An aspartate on an exposed strand, flanked by a leucine and a tyrosine, is the most distinctive residue of this site on the minor tail protein from Bernalvirus. The binder is a nanobody of 112 residues. All structures and binding changes here are a computer model's predictions, not laboratory observations.

The target, possibly one domain of the full protein: MSLKTFKQDPTARLDYPVDWSAYLEPGDSIATATARTDTPGDGFTVEDPVALLEDTTIVWIATNNAALGTYTVSVHIVTVAGREDERSIKIQVTEQ

The starting nanobody: EVQLVESGGGLVQAGGSLRLSCVASGINFRLSQLAWYRQPPGNERDWVATIGMFSTDYADSVKGRFTVSRDNAKNTLYLQMNSLEPEDTATYYCWDFDSEIWGQGTLVTVSS

Here is the predicted structure of the unmutated complex.
Amino acid sequence: MSLKTFKQDPTARLDYPVDWSAYLEPGDSIATATARTDTPGDGFTVEDPVALLEDTTIVWIATNNAALGTYTVSVHIVTVAGREDERSIKIQVTEQ
Amino acid sequence: EVQLVESGGGLVQAGGSLRLSCVASGINFRLSQLAWYRQPPGNERDWVATIGMFSTDYADSVKGRFTVSRDNAKNTLYLQMNSLEPEDTATYYCWDFDSEIWGQGTLVTVSS
């Protein structure tokens, strides 16, 4: 499941929610969440810390005039029960 | 089941205003990122605006004229369109980031 591509203006800062409720077993919850980009680029920033609301992780991404193109951001969770999962999104930095 | 239903489209003269609505069900609306797109007749869908929980972003062609907003109590996304021009004529769609579901669209026609 790989093709969530989202456009973001080169100067924008947007919050990206990722809903994990379908992954979590009853009684389990997210213990930690981290995020990173797999596509390095000056200015393209995946902000720390990843916020947690209910079963949703919220990742702030600031583009800071990064080069136009597509950046992959991966969000990794560890649950209280010790399960791990990772989901990726693609951010297309484009002037629109 | 995720469902998005747009409304509020119609015929309006250039310089006029319209407000579009998109009612969402089957998603956790309060914790969502949503967007408006538009498809001019015979053309591809173009991005218009995005609204997250705490942020907004707009295409250059609509900045200053369009405002995206949300009412979490009504599970409703809005697009306020002012100073409409004939090139704003399109079918307008709402879109949910997490589910990747599209609405069915609402037609806006701007006459000169």

Numbering runs sequentially along each chain, with no antibody scheme. That aspartate is the target's D15, and the binder's CDR2 loop hydrogen-bonds to it through M53, F54 and S55. CDR3 lies against the target's F6, Y16, P17 and I89, while CDR1 reaches its L53 and E54. Each trial edits the parent sequence, meaning the best design so far, and is compared with it.

## Trial 1: Q33->Y and A59->Q

The binder's Q33, in CDR1, hydrogen-bonds to the backbone of the target's D15 and rests on Y16 and P17. A59, in CDR2, only grazes the target's Q96.

Per the model, binding moves sharply downward, and the parent sequence stays. No reliable bound structure emerges. A rigid tyrosine ring may crowd the space glutamine occupies, though either edit could be responsible.

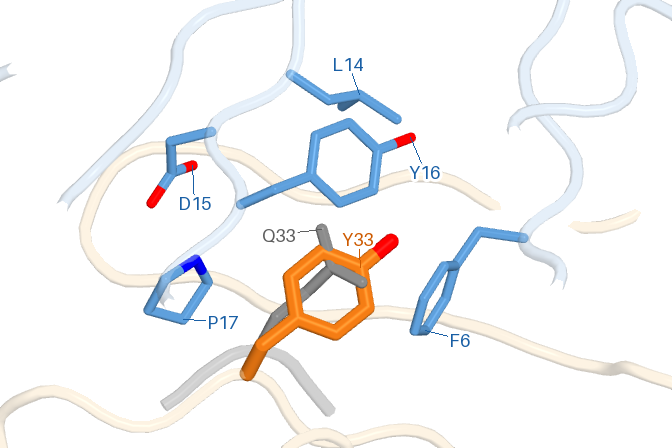
Q33->Y near the target's D15, Y16 and P17, with the old side chain gray, the new one orange and target residues blue. These views use one predicted model apiece and draw its polar contacts as dashes; the text counts only contacts that most of the models share.

## Trial 2: D57->L and F97->R

In the binder's CDR2, D57 touches the target's A12 and L14 and hydrogen-bonds to the backbone of D9, despite their shared negative charge. F97, in CDR3, sits against the target's F6, Y16, P17 and I89.

The short version: likely much worse binding, so neither edit is kept. The model cannot place this variant with confidence. Arginine brings charge to a largely nonpolar patch and leucine gives up a hydrogen-bonding side chain, and either might be costly.

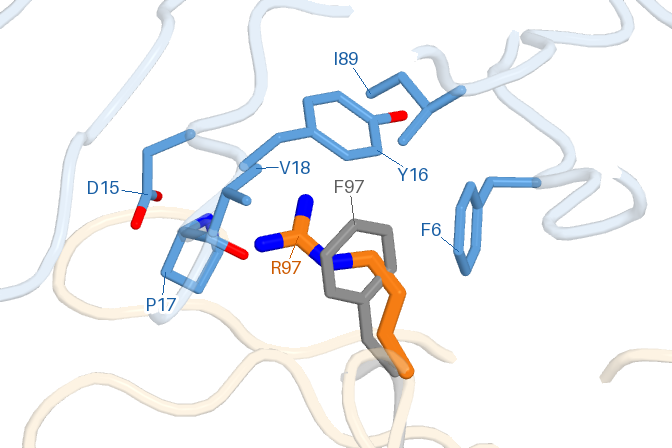
F97->R, laid onto the earlier design's pose, near the target's F6, Y16, P17 and I89.

## Trial 3: D57->N

This edit keeps the shape of the binder's D57, beside the target's D9, A12 and L14, but removes its charge.

The variant's predicted affinity falls far below that of the parent sequence, which stands. There is no dependable pose to inspect. Removing a like-charge pairing looks helpful on paper, and the contacts do not explain the drop. Perhaps aspartate supports the shape of CDR2.

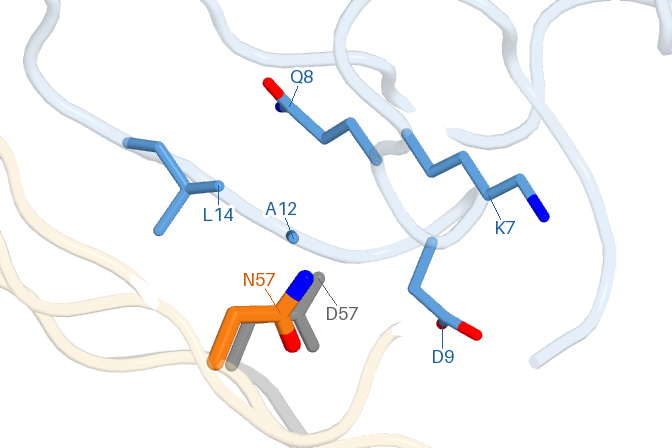
D57->N beside the target's D9, A12 and L14.

## Trial 4: F97->W

The binder's F97 gets a larger ring system where it meets the target's F6, Y16, P17 and I89.

The model's output is improved binding, and W97 enters the parent sequence. Tryptophan keeps those neighbors and also reaches the target's V18, probably covering the nonpolar patch more fully. Elsewhere, the binder's D57 loses its hydrogen bond to the target's D9 and its contact with L14, which suggests neither is essential.

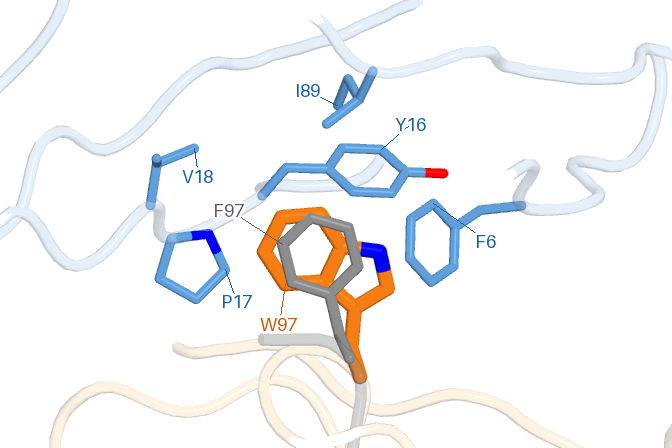
F97->W among the target's F6, Y16, P17, V18 and I89.

## Trial 5: G52->R and D98->A

The binder's G52, in CDR2, just brushes the target's D15. D98, in CDR3, makes a backbone hydrogen bond to the target's K4 and sits near its similarly charged D19.

Modelled binding moves downward, and both edits are dropped. A98 keeps the bond to K4. R52 lies along the target's L14, D15 and Y16 and hydrogen-bonds to the D15 backbone, while the binder's Q33 loses its own bond there and W95 leaves the target's F6. Arginine may be displacing its neighbors, although the edits are not tested separately.

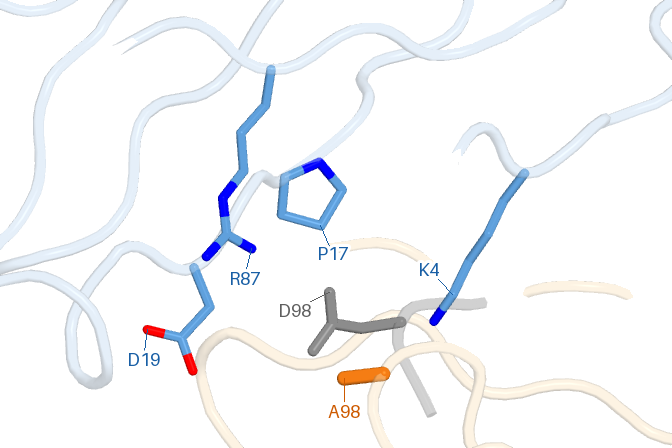
D98->A near the target's K4, P17 and D19.

## Trial 6: S32->T and T50->E

The binder's S32, in CDR1, makes glancing contact with the target's P17. T50, in CDR2, rests on the target's L14.

In short, binding is likely much worse, and the parent sequence is unchanged. The model finds no convincing complex. Burying a charged glutamate against leucine is a plausible penalty, but the added branch at position 32 could also matter.

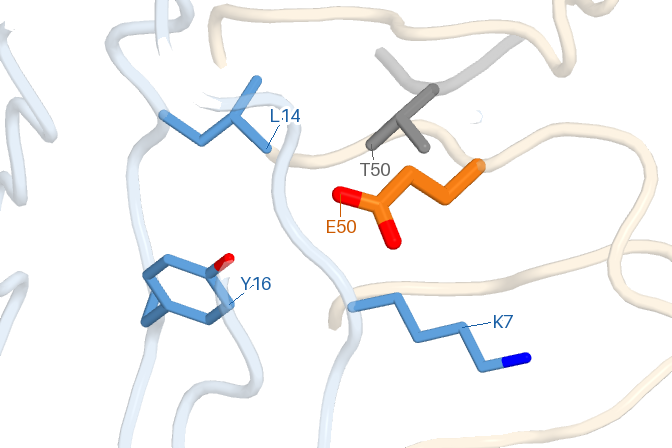
T50->E near the target's K7, L14 and Y16.

## Trial 7: M53->N and W97->I

The binder's M53 bonds to the target's D15 through its backbone and lays its side chain on I58. W97 spans the target's F6, Y16, P17, V18 and I89.

This variant has decreased predicted affinity and is set aside. N53 keeps the backbone bond but loses I58, and I97 reaches only F6. The binder's N28 and L31 also lose the target's E54. Both new side chains cover less nonpolar surface, so they may share the cost.

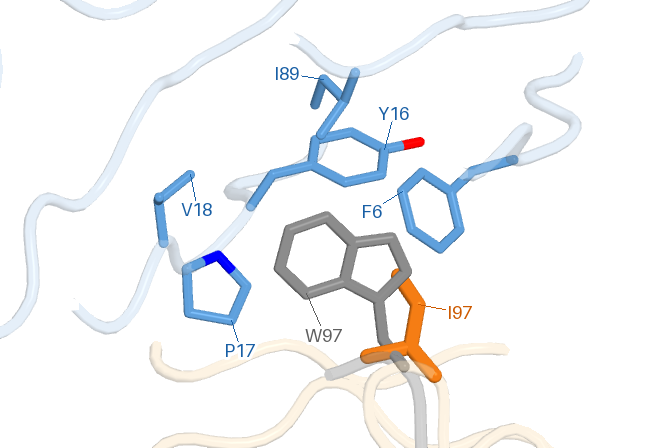
W97->I with the target's F6, Y16, P17, V18 and I89.

## Trial 8: W97->Y

Another aromatic residue replaces the binder's W97 on the patch around the target's F6, Y16 and I89.

The model reports severely impaired binding, so tryptophan stays. No trustworthy pose is found. Size alone is an unlikely explanation, since phenylalanine sits here in the starting design. Tyrosine's hydroxyl may instead be buried without a hydrogen-bond partner.

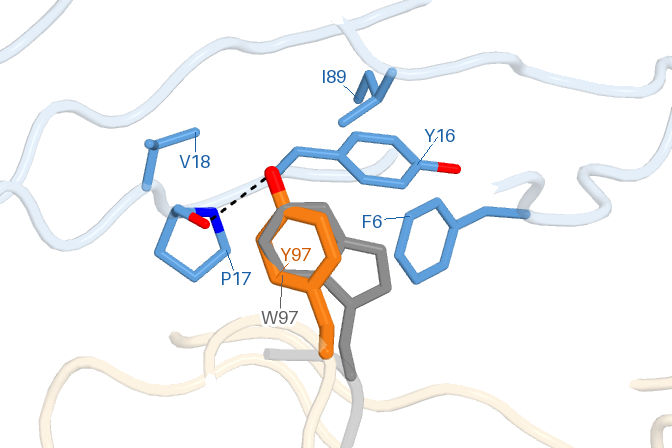
W97->Y near the target's F6, Y16, P17, V18 and I89.

## Trial 9: L31->M and S32->F

Both edits are in the binder's CDR1, where L31 nestles against the target's L53, E54 and T56, and S32 skims P17.

According to the model, binding moves steeply downward, and the pair is discarded. F32 settles on P17, but M31 finds no lasting contact. The binder's N28 loses the target's E54, Q33 loses P17 and W95 loses F6. Together the edits seem to shift the loop, trading established contacts for less useful ones.

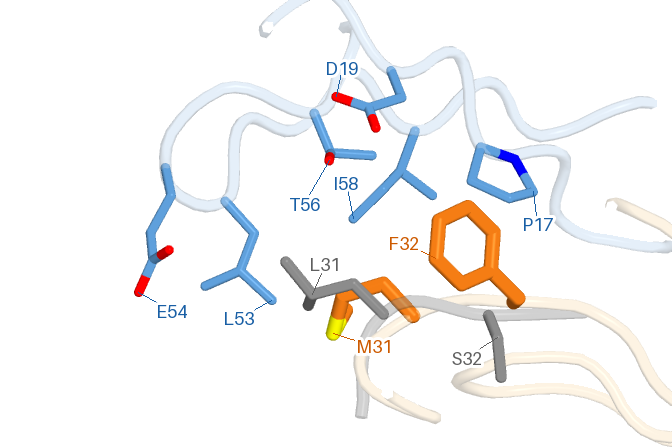
L31->M and S32->F near the target's P17, L53, E54 and T56.

## Trial 10: L31->F and D57->R

The binder's L31, against the target's L53, E54 and T56, becomes aromatic. D57, touching the target's A12 and close to D9, reverses its charge.

The upshot is likely far worse binding, and the parent sequence holds. The model settles on no clear pose, so there is no evidence for a salt bridge to D9. Phenylalanine may be too bulky, or losing aspartate may be enough, as in trial 3.

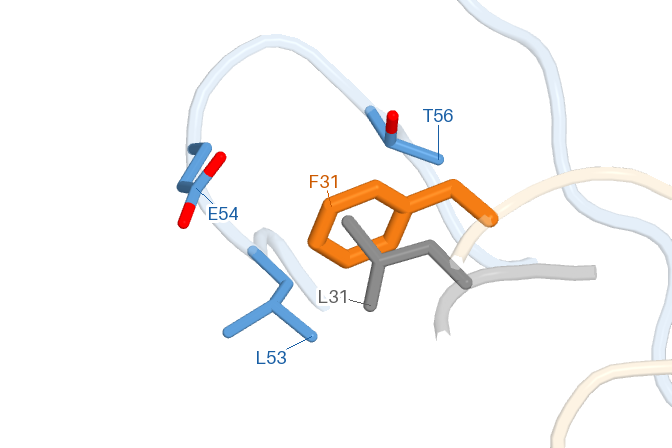
L31->F beside the target's L53, E54 and T56.

## Trial 11: F54->Y and D98->N

The binder's F54, in CDR2, lies on the target's D15 and W60 and bonds to D15 through its backbone. D98 has its backbone bond to the target's K4 and its charge near D19.

Predicted affinity increases, and both edits join the parent sequence. Y54 keeps phenylalanine's contacts. N98 gives up K4 and hydrogen-bonds to the backbone of the target's P17 and D19, while the binder's D57 regains the target's D9 backbone and L14. Relief of charge repulsion is a plausible contributor, though the gain belongs to the pair.

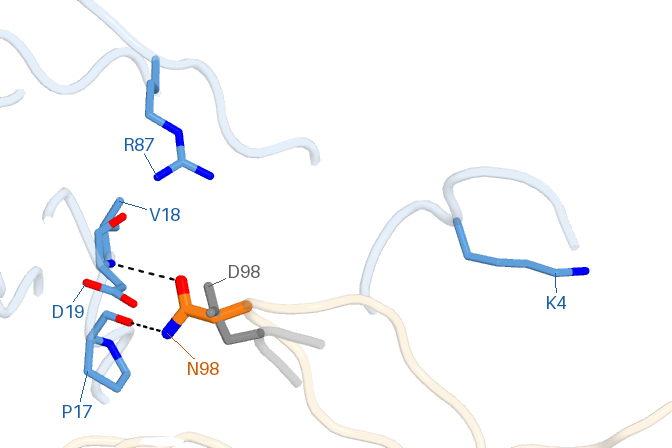
D98->N near the target's K4, P17 and D19.

## Trial 12: W95->G

The binder's W95, in CDR3, leans on the target's F6. This edit removes its side chain entirely.

The model returns impaired binding, and W95 is retained. Glycine makes no stable contact, and the binder's W97 loses the target's Y16. New hydrogen bonds, from the binder's D60 to the target's Q96 and from E100 to its S2, do not compensate. W95 probably both covers F6 and helps position W97.

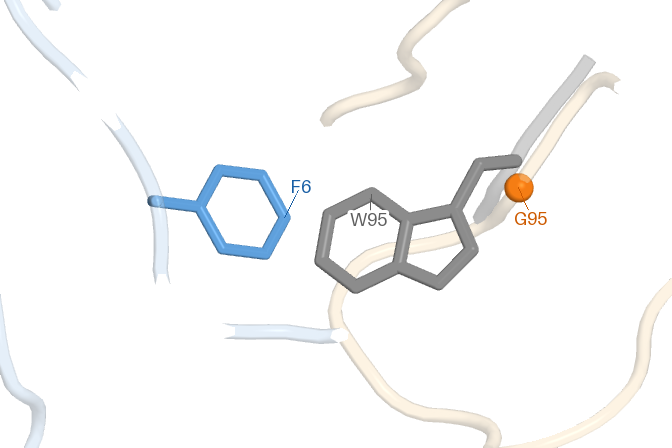
W95->G beside the target's F6.

## Trial 13: T50->S

The binder's T50, now only lightly touching the target's L14, loses a methyl group.

Computed binding moves neither up nor down to any clear degree, so the parent sequence keeps threonine. S50 brushes the target's K7 and L14. The binder's D60 gains a backbone hydrogen bond with the target's E95, but also approaches its negative charge. The methyl group appears to contribute little.

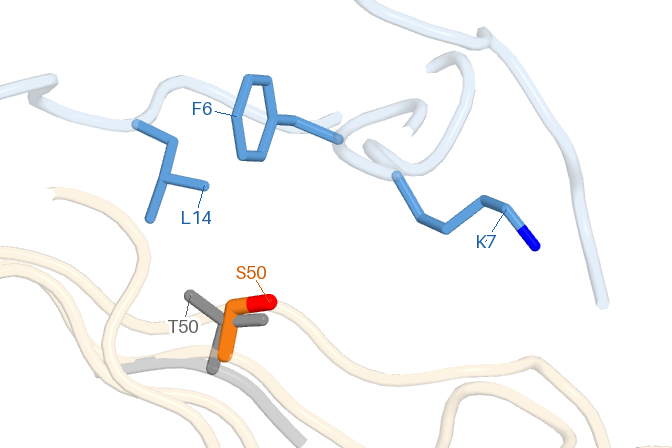
T50->S near the target's F6, K7 and L14.

## Trial 14: M53->E and S55->A

The binder's M53 touches the target's P17 and I58 and bonds to D15 through its backbone. S55 sits against the target's L14 and W60 and hydrogen-bonds to both the side chain and backbone of D15.

The short version is likely much worse binding, and neither edit survives. No confident structure results. Alanine lacks serine's hydrogen-bonding hydroxyl, and glutamate puts negative charge near D15 and a nonpolar surface. Either could disrupt the grip of CDR2.

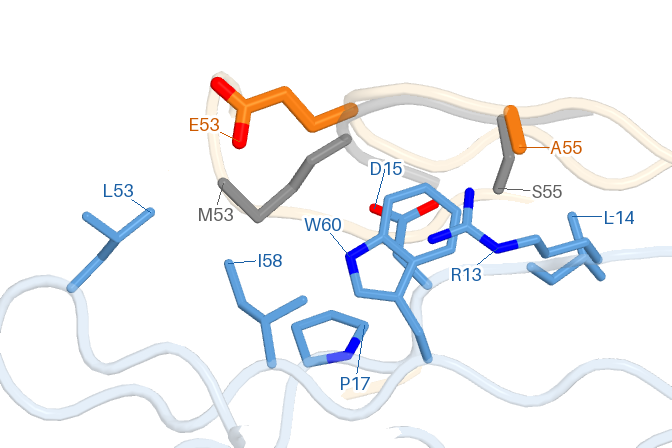
S55->A and M53->E around the target's L14, D15, I58 and W60.

## Trial 15: N98->R

The binder's N98 touches the target's D19 and hydrogen-bonds to the backbone of P17 and D19.

The variant's modelled affinity decreases, leaving the parent sequence in place. R98 forms a salt bridge with D19 and a hydrogen bond to the target's S21, but the backbone bonds disappear. The binder's N28 and L31 also lose the target's E54, and L31 loses T56. Accommodating the long side chain may pull CDR1 out of position.

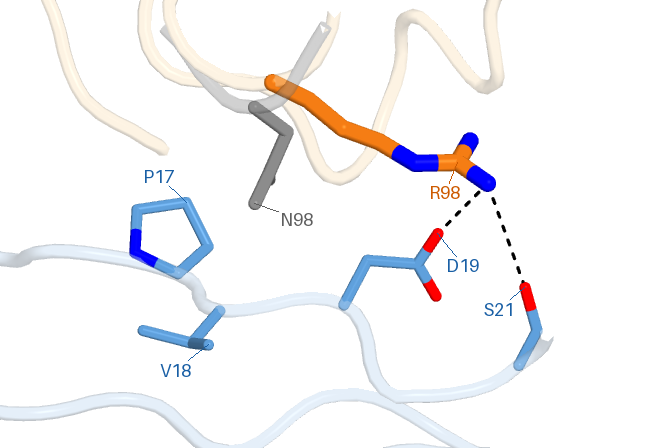
N98->R near the target's P17, D19 and S21.

## Trial 16: Q33->M and N98->G

The binder's Q33 touches the target's F6, Y16 and P17 and hydrogen-bonds to the D15 backbone. N98 bonds to the backbone of the target's P17 and D19.

The model gives improved binding, and this variant becomes the parent sequence. M33 keeps F6, Y16 and P17 without the hydrogen bond, and G98 makes no persistent contact. The binder's M53 trades the target's P17 for L53. Flexible, nonpolar methionine may suit the patch better than glutamine, or glycine may let CDR3 relax. The pairing leaves this open.

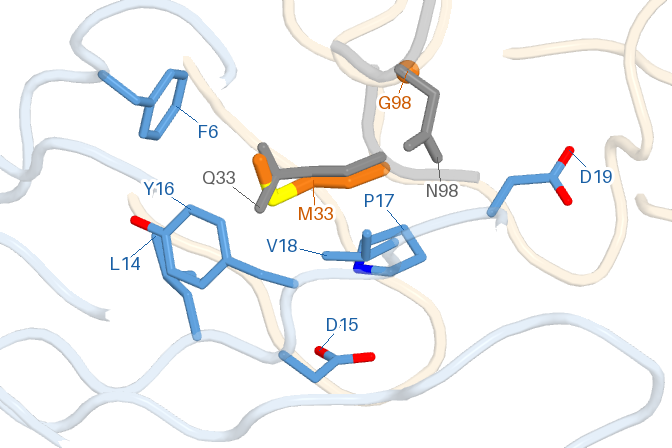
Q33->M and N98->G near the target's F6, Y16, P17 and D19.

## What this target wants

The best design overall comes from trial 16 and differs from the start by Q33->M, F54->Y, F97->W and D98->G. Its predicted binding is far better than the starting nanobody's, and its interface is modelled with confidence.

Its sequence: EVQLVESGGGLVQAGGSLRLSCVASGINFRLSMLAWYRQPPGNERDWVATIGMYSTDYADSVKGRFTVSRDNAKNTLYLQMNSLEPEDTATYYCWDWGSEIWGQGTLVTVSS

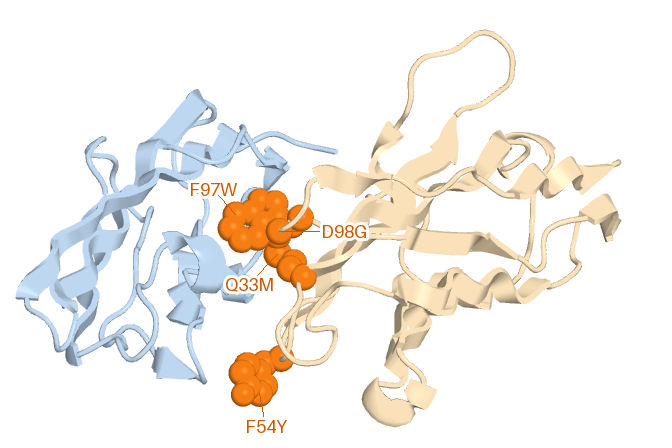
The final complex, with the target pale blue, the binder pale orange and side chains that differ from the start as orange spheres.

The predictions favor broad nonpolar cover over the target's F6, Y16, P17 and I89. Tryptophan at binder position 97 has the clearest support, backed by W95 and, in a paired edit, methionine at 33.

Around the target's D15, they favor keeping the CDR2 hydrogen bonds, with a nonpolar side chain at binder position 53, an aromatic ring at 54 against the target's W60, and serine at 55. They also favor the binder's D57 despite its acidic neighbor, and L31 near the target's L53 and E54, though L31 is only tested in pairs. Small, uncharged residues at binder positions 50 and 98 appear in the better-predicted designs.

The predictions argue against tyrosine at binder position 97 and, less conclusively, against charge on nonpolar surfaces or extra bulk at binder positions 31 to 33 and 52. Even a new salt bridge can come with weaker predicted binding when established contacts are lost alongside it.